Student: The target is a dinitrogenase iron-molybdenum cofactor biosynthesis domain-containing protein from Alphaproteobacteria, possibly just one domain of it.

Target: MSAIALPQADRKRWIAVLVARTRRKAVLSPFFSKSDGLLVIDPCSHAREFRQNPERTTEATRELILASGIGRLVCGFIAKPDRDTLSARGIDIRIGSCARSIDALIRDFENLPSA

Starting minibinder: NGYYYDSPEYLESIVPILKEESSSPKSIIKEFNKEVDESYFPVPKGFPDQKSYKKKIKKEFKKKVKEYE

A model of the two together, with the target as the first chain:
């Protein structure tokens, strides 16, 4: 994409993961609004983009997810209003475990339980 | 099915993340319980409602905090 931003309709298959950074690595954040950021991954090209979440509020987290244009999300605990808002926008929300690597969560997305 | 919010593996994985932000076991448990109370969970078979399932989750997490020490 050169000088003009285009709609991001093709990102429906992209997967985002809410992450917490530890000293050693990034892991799935156990909580929706307390994540350090959003890791956005194209499973086809393996392109990755990290977007920081410095405010760590529910509102900022929702906006970060919506602005990414993705259609699939892996998260930990999520409140009903947030789940409902994101699902209404067509996002497929799945629950992961901090014990699994982010790559494993992405590979197994279709087998993760739905939020 | 296959829901994992009360699984030992999932709950155990949360402890070190909260420990980086808060060092006392009491404050770790308090923060986790607050997040559970504000969250929505699909309720698995064997639980009559959200309240009973959340109670199980909180009890199991407290066990994992004690084991981690």
């Amino acid at each position: 994409m050169s000088a003009i931003a285009l709609p991001q309709a093709d990102r429906k298959r992209w997967i985002a993961v809410l992450v917490a950074r530890t000293r050693r690595k990034a892991v799935l954040s156990p909580f929706f609004s307390k994540s350090d950021g959003l890791l956005v991954i194209d499973p086809c090209s393996h392109a990755r983009e990290f977007r920081q979440n410095p405010e760590r509020t529910t509102e900022a987290t929702r906006e970060l997810i919506l602005a990414s244009g993705i259609g699939r999300l892996v998260c930990g605990f999520i409140a009903k209003p947030d789940r409902d808002t994101l699902s209404a926008r067509g996002i497929d929300i799945r629950i992961g475990s901090c014990a699994r690597s982010i790559d494993a969560l992405i590979r197994d997305f279709e087998n993760l339980p739905s939020a | 099915n296959g829901y994992y919010y009360d699984s030992p593996e999932y709950l155990e994985s949360i402890v070190p993340i909260l420990k980086e932000e808060s060092s006392s076991p009491k404050s770790i448990i308090k923060e986790f319980n607050k997040e559970v109370d504000e969250s929505y969970f699909p309720v698995p078979k064997g639980f009559p409602d959200q309240k009973s399932y959340k109670k199980k989750i909180k009890k199991e997490f407290k066990k994992k905090v004690k084991e981690y020490e």

How does the binder sit?

Tutor: Its first helix lies along the target's Val27, Pro30, Phe31 and Ser97 to Ala99, while its opening loop reaches target Ile95 and Pro113. Its second helix and the following loop cover target Phe31 and Phe77, with a backbone hydrogen bond to target Ile78. Salt bridges reach the target's Lys34 and Arg56. Every structure and binding effect we discuss is predicted by computation, not measured.

Student: What happens with arginine in place of the binder's Gly2?

Tutor: Predicted binding is essentially unchanged. Neither residue at this loop position keeps hold of the target. Binder Glu21 loses its salt bridge to target Arg56, at no evident cost. The starting design remains the incumbent, our best so far.

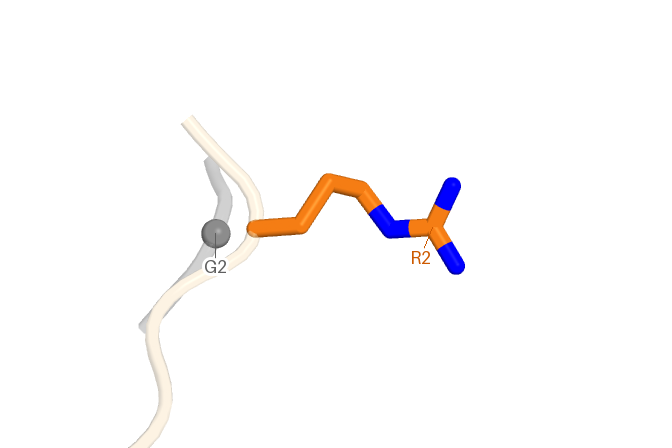
Arginine in place of Gly2, with no target residue near enough to draw; close-ups show old side chains gray, new ones orange and target residues blue. Dashes in these pictures mark polar contacts in a single prediction; the discussion ignores those that don't recur across predictions.

Student: And lysine in place of Ile17, proline in place of Glu20 and aspartate in place of Glu31?

Tutor: Predicted binding is reduced, and the binder cannot be placed reliably. In the incumbent, Ile17 rests against target Val27, Pro30 and Cys98, Glu20 touches target Thr22, and Glu31 pairs with target Lys34. A charge on a nonpolar patch or a proline in the helix could be responsible, but this trial cannot separate the changes.

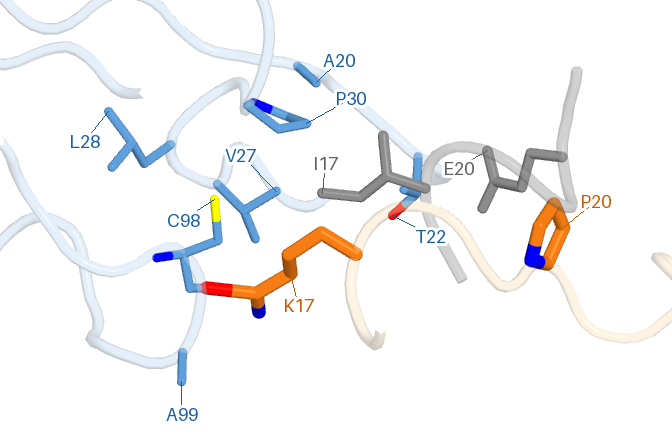
Lysine in place of Ile17 and proline in place of Glu20, near target Thr22, Val27, Pro30 and Cys98.

Student: What about aspartate in place of Glu20, with glutamine in place of Glu38?

Tutor: Predicted binding stays about the same, so neither is kept. The shorter Asp20 lets go of target Thr22, and binder position 38 only grazes target Ala79 either way.

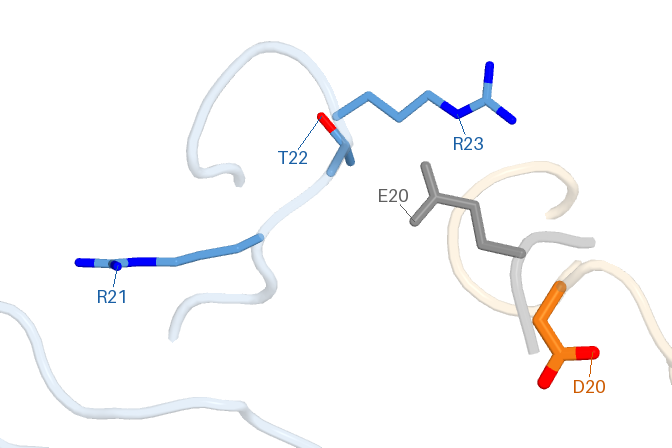
Aspartate in place of Glu20, beside target Arg21, Thr22 and Arg23.

Student: Tryptophan in place of Tyr10?

Tutor: This leaves predicted binding about level. The larger ring in the first helix still meets target Phe77 and Ser97 and adds a hydrogen bond to the backbone of target Gly96, without displacing the incumbent.

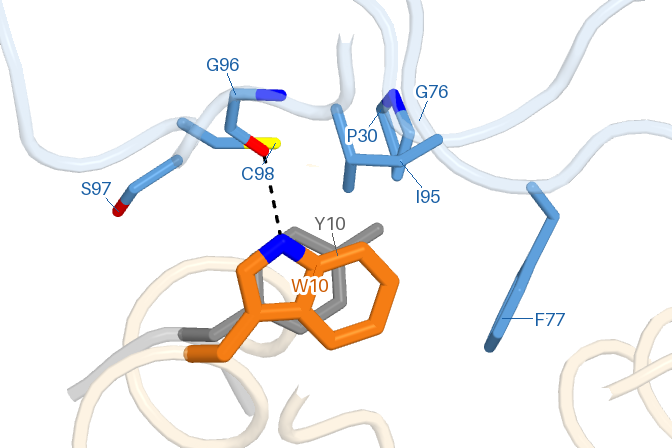
Tryptophan in place of Tyr10, near target Phe77, Gly96 and Ser97.

Student: Lysine in place of Glu21, together with leucine in place of Glu31?

Tutor: Predicted binding is effectively unchanged, and the incumbent stays. Binder position 21 switches its salt bridge from target Arg56 to target Asp36, while Leu31 gives up the bridge to target Lys34. Those original pairings seem replaceable, though opposing effects could cancel.

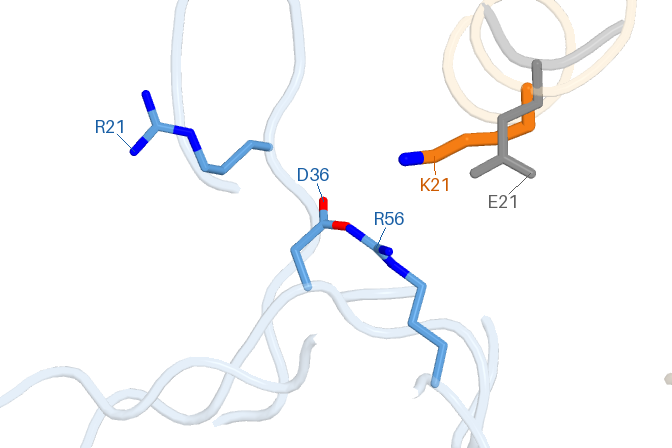
Lysine in place of Glu21, near target Asp36 and Arg56.

Student: How does proline in place of Tyr4 fare?

Tutor: Predicted binding is improved, making this the incumbent. The tyrosine only brushed target Pro113, whereas the proline settles against both it and target Ile95. Its rigid, nonpolar ring may steady the opening loop there. Binder Glu20 also gains a salt bridge to target Arg23.

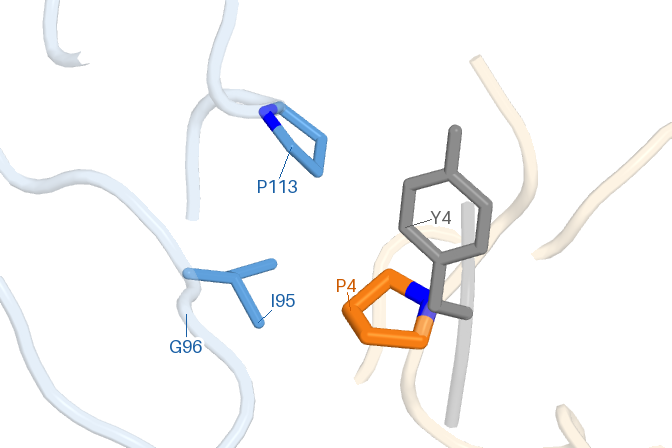
Proline in place of Tyr4, beside target Ile95, Gly96 and Pro113.

Student: And aspartate in place of Glu20, by itself?

Tutor: The change is computed to be favorable and is carried forward. Asp20 drops the contact with target Thr22 but keeps the bridge to target Arg23. Meanwhile binder Tyr3 reaches target Ile95, and binder Pro4 reaches target Ser97. The gain may come from that closer seating of the loop. The earlier, neutral trial lacked Pro4 and included Gln38, so context seems to matter.

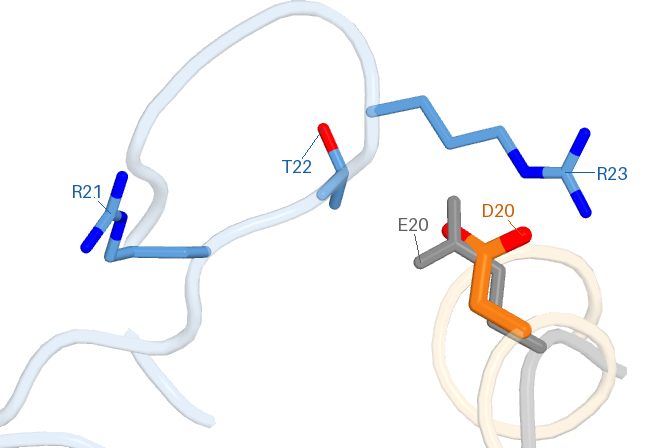
Aspartate in place of Glu20, with target Arg21, Thr22 and Arg23.

Student: What of lysine in place of Glu21 alone?

Tutor: Predicted binding is reduced, so Glu21 stays. The bridge again moves from target Arg56 to Asp36, but binder Pro4, Tyr10 and Ile14 lose touch with target Ser97, Cys98 and Phe31, respectively. Those losses may outweigh the new pairing.

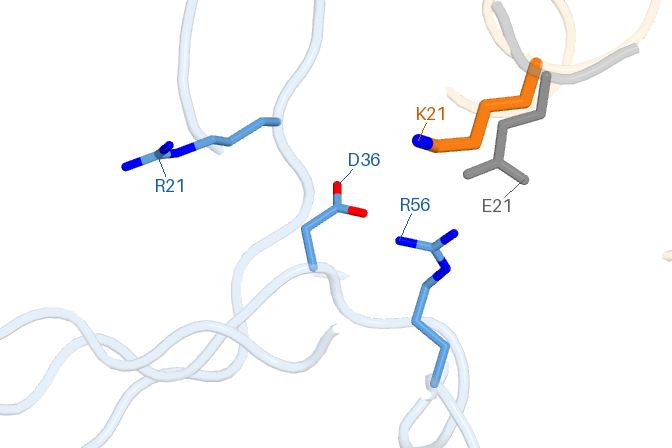
Lysine in place of Glu21, with target Arg21, Asp36 and Arg56.

Student: Glutamine in place of Tyr10, plus alanine in place of Ser13?

Tutor: Predicted binding is greatly improved, and both enter the incumbent. Gln10 gives up the tyrosine's contact with target Phe77, stays against target Ser97 and Cys98, and forms a hydrogen bond to the Cys98 backbone. Ala13 touches target Cys98 and Ala99 as the serine did. The amide may anchor the first helix while alanine favors its helical shape, but their shares are unknown.

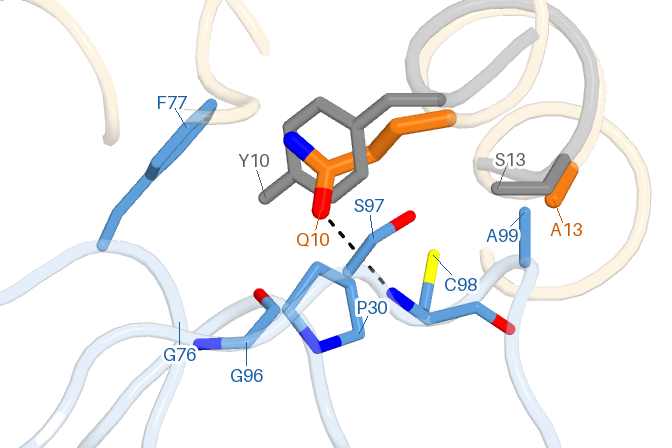
Glutamine in place of Tyr10 and alanine in place of Ser13, near target Phe77, Ser97, Cys98 and Ala99.

Student: Serine in place of Pro4?

Tutor: That is computed to be strongly unfavorable. Serine keeps neither of the proline's contacts, with target Ile95 and Ser97. Binder Tyr3 and Gln10 also lose their hydrogen bonds to the backbones of target Ser114 and Cys98. This suggests that the proline, which stays, organizes its neighborhood.

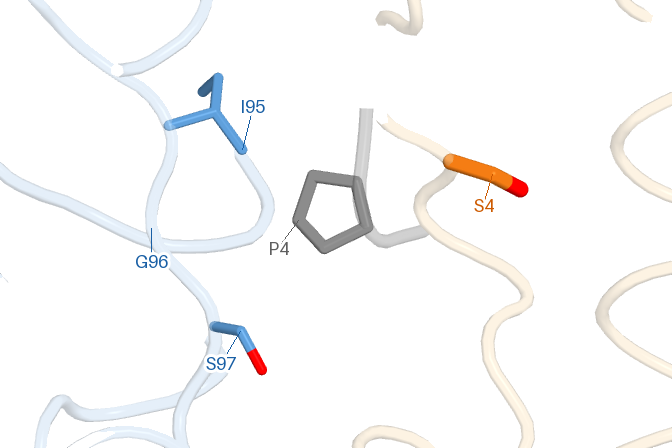
Serine in place of Pro4, near target Ile95, Gly96 and Ser97.

Student: What does glutamine in place of Tyr5 do?

Tutor: It reduces predicted binding and is dropped. Glutamine still touches target Phe77 and Ile95, but an aromatic ring probably suits those nonpolar partners better. Despite small gains elsewhere, binder Tyr3 loses its hold on target Ile95 and Ser114.

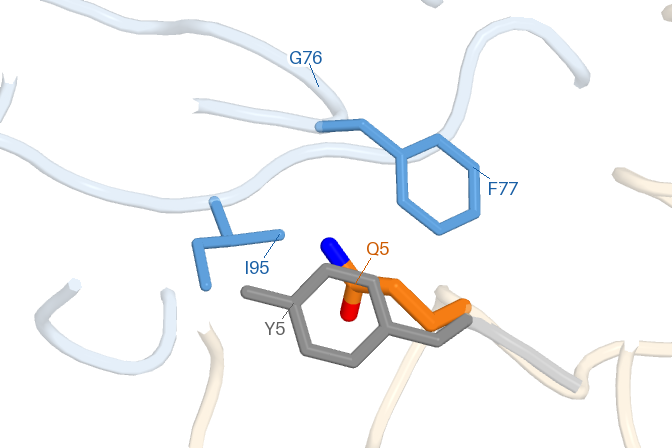
Glutamine in place of Tyr5, beside target Phe77 and Ile95.

Student: Tryptophan in place of Ile14?

Tutor: Predicted binding is sharply reduced, and no dependable arrangement of the complex emerges. The incumbent's isoleucine fits between the first helix and target Pro30 and Phe31, where tryptophan is probably too bulky.

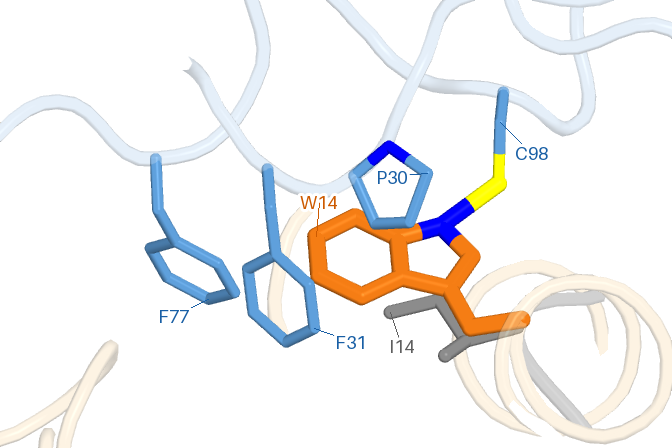
Tryptophan in place of Ile14, near target Pro30, Phe31, Phe77 and Cys98.

Student: And threonine in place of Gln10?

Tutor: The change is computed to be unfavorable, so glutamine stays. Threonine hydrogen-bonds to target Ser97 but loses target Cys98, including the backbone bond, perhaps because it is too short. Binder Tyr5 gains a bond to the target's Phe77 backbone, while binder Tyr3 loses its bond to target Ser114.

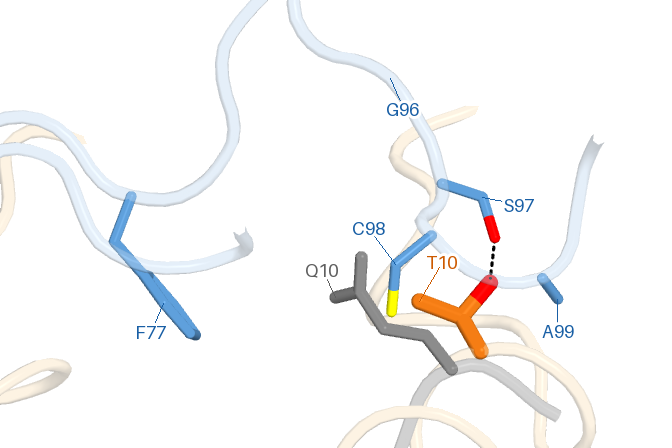
Threonine in place of Gln10, near target Ser97 and Cys98.

Student: Alanine in place of Phe32?

Tutor: Predicted binding is much reduced, with the binder's position left uncertain. The incumbent's Phe32 extends from the second helix to target Phe31 and Phe77. A methyl group presumably cannot fill its space in that aromatic cluster.

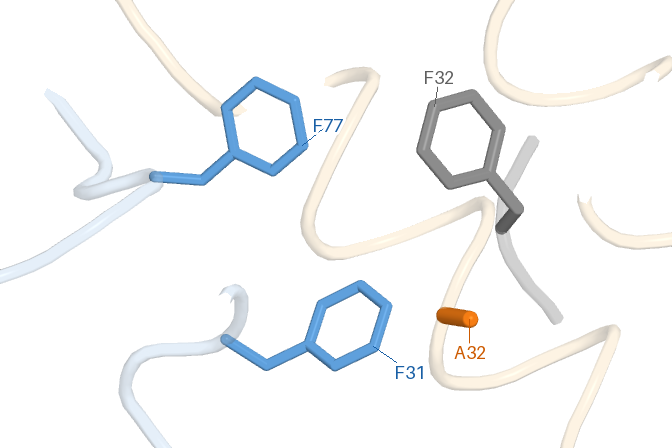
Alanine in place of Phe32, beside target Phe31 and Phe77.

Student: How about methionine in place of Gln10, leucine in place of Phe32 and methionine in place of Ser39?

Tutor: Together they are computed to be highly unfavorable, and no trustworthy placement results. Met10 cannot make the amide's hydrogen bond to target Cys98, Leu32 removes an aromatic ring, and Met39 adds bulk where serine skims target Phe77, Ile78 and Ala79. Any could contribute, and none is kept.

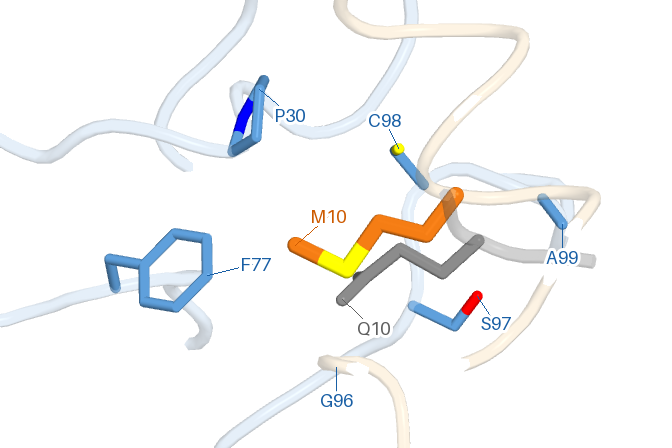
Methionine in place of Gln10, near target Phe77, Ser97 and Cys98.

Student: Alanine in place of Ile17?

Tutor: Predicted binding is greatly reduced, and the docking becomes unreliable. The incumbent's isoleucine covers target Val27, Pro30 and Cys98. Alongside the earlier trial containing lysine here, this suggests that the patch needs a sizable nonpolar side chain.

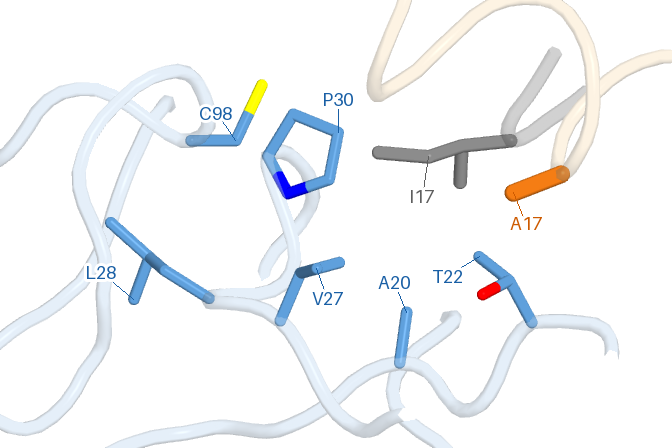
Alanine in place of Ile17, laid onto the earlier design's pose, near target Val27, Pro30 and Cys98.

Student: Lysine in place of Glu9, proline in place of Ile14 and glutamine in place of Phe32?

Tutor: The combination is computed to be very unfavorable, and the binder sits differently. Lys9 loses a faint contact with target Ala99, and Pro14, a likely helix breaker, leaves target Pro30 and Phe31. Gln32 moves from the aromatic cluster to target Ala20 and Pro30, hydrogen-bonding to target Ser29, Asp36 and the Lys34 backbone. Those bonds apparently cannot replace the nonpolar fit, and the incumbent stands.

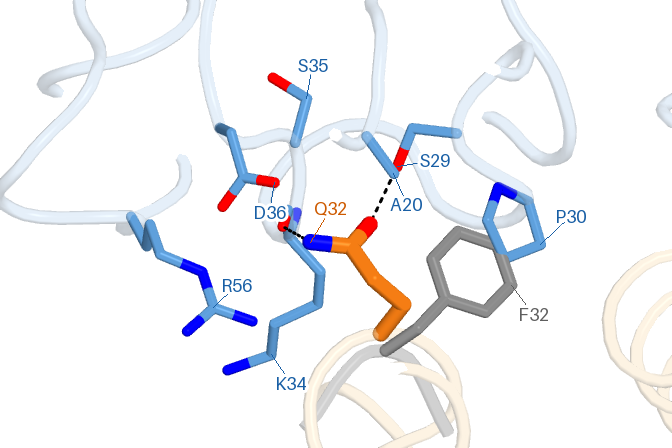
Glutamine in place of Phe32, with the old binder laid onto the new pose, near target Ser29, Lys34 and Asp36.

Student: Proline in place of Tyr5?

Tutor: Predicted binding is markedly reduced, so tyrosine stays. Pro5 keeps target Phe77 but misses target Ile95. Binder Pro4 loses target Ile95 and Ser97, and binder Tyr3 its bond to target Ser114. A second consecutive proline may bend the loop away.

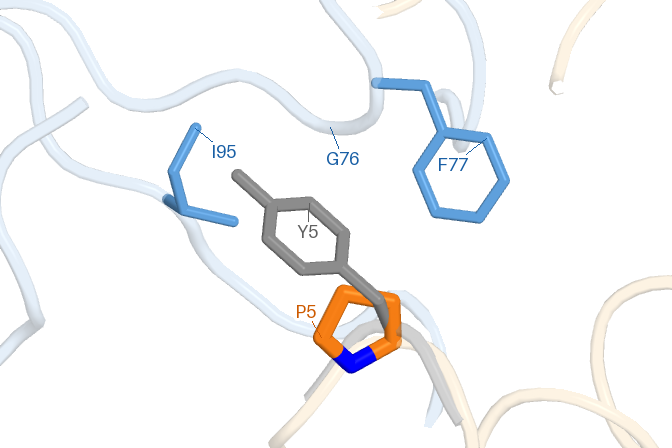
Proline in place of Tyr5, near target Phe77 and Ile95.

Student: What about lysine in place of Glu21, aspartate in place of Tyr40 and leucine in place of Tyr68?

Tutor: Predicted binding is improved, and all three are adopted. Asp40, in the loop after the second helix, preserves the backbone bond to target Ile78 and the contacts with target Lys80 and Arg83, adding a salt bridge to Arg83. Glu21 has no lasting partner in the incumbent, whereas Lys21 pairs with target Asp36, though near the like charge of target Arg56. Position 68, in the third helix, stays off the interface. An acid beside basic residues is a plausible source of the gain, but no trial isolates it.

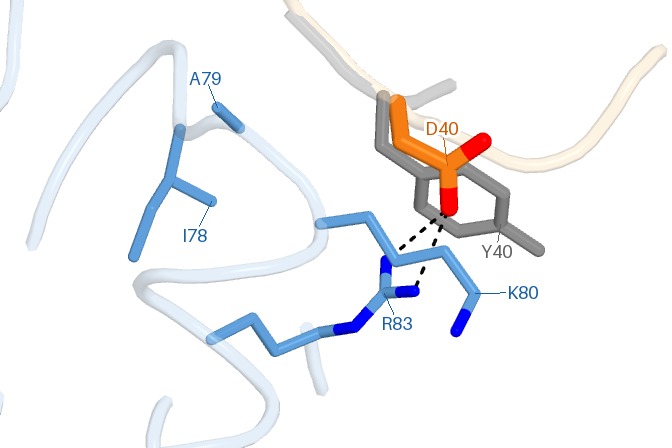
Aspartate in place of Tyr40, beside target Ile78, Lys80 and Arg83.

Student: Which design comes out best overall?

Tutor: This last one, with predicted binding greatly improved over the start and a confidently modelled interface. It carries Pro4, Gln10, Ala13, Asp20, Lys21, Asp40 and Leu68.

Final design: NGYPYDSPEQLEAIVPILKDKSSSPKSIIKEFNKEVDESDFPVPKGFPDQKSYKKKIKKEFKKKVKELE

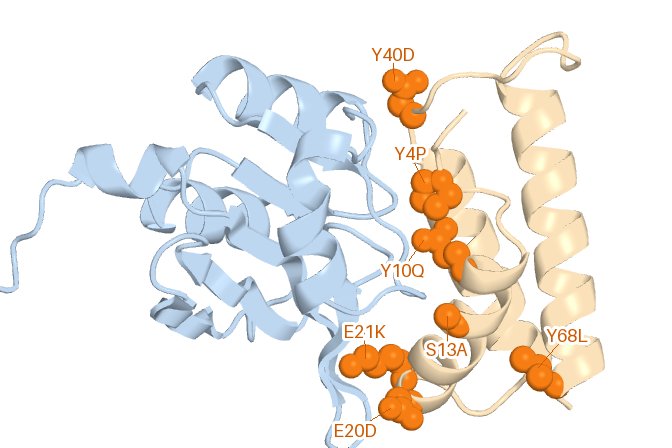
The final complex, with the target pale blue, the binder pale orange and side chains that differ from the start as orange spheres.

Student: So what does this target want from a binder?

Tutor: The predictions favor a closely fitted nonpolar center: binder Ile14 and Ile17 over the target's Val27, Pro30, Phe31 and Cys98, and aromatic Phe32 against the target's Phe31 and Phe77. In the opening loop, they favor rigid Pro4 and aromatic Tyr5 around target Ile95. At binder position 10 they prefer glutamine, which reaches the target's Cys98 backbone, accompanied by a small Ala13.

Charges at the rim depend more on context. Binder Asp40 suits target Arg83, Asp20 helps in one setting although its bridge does not persist in the final design, and Lys21 has mixed results. The predictions argue against shrinking binder positions 17 or 32, putting tryptophan at 14, shortening 10 to threonine, or replacing Pro4 or Tyr5, and against trading the nonpolar fit for extra hydrogen bonds.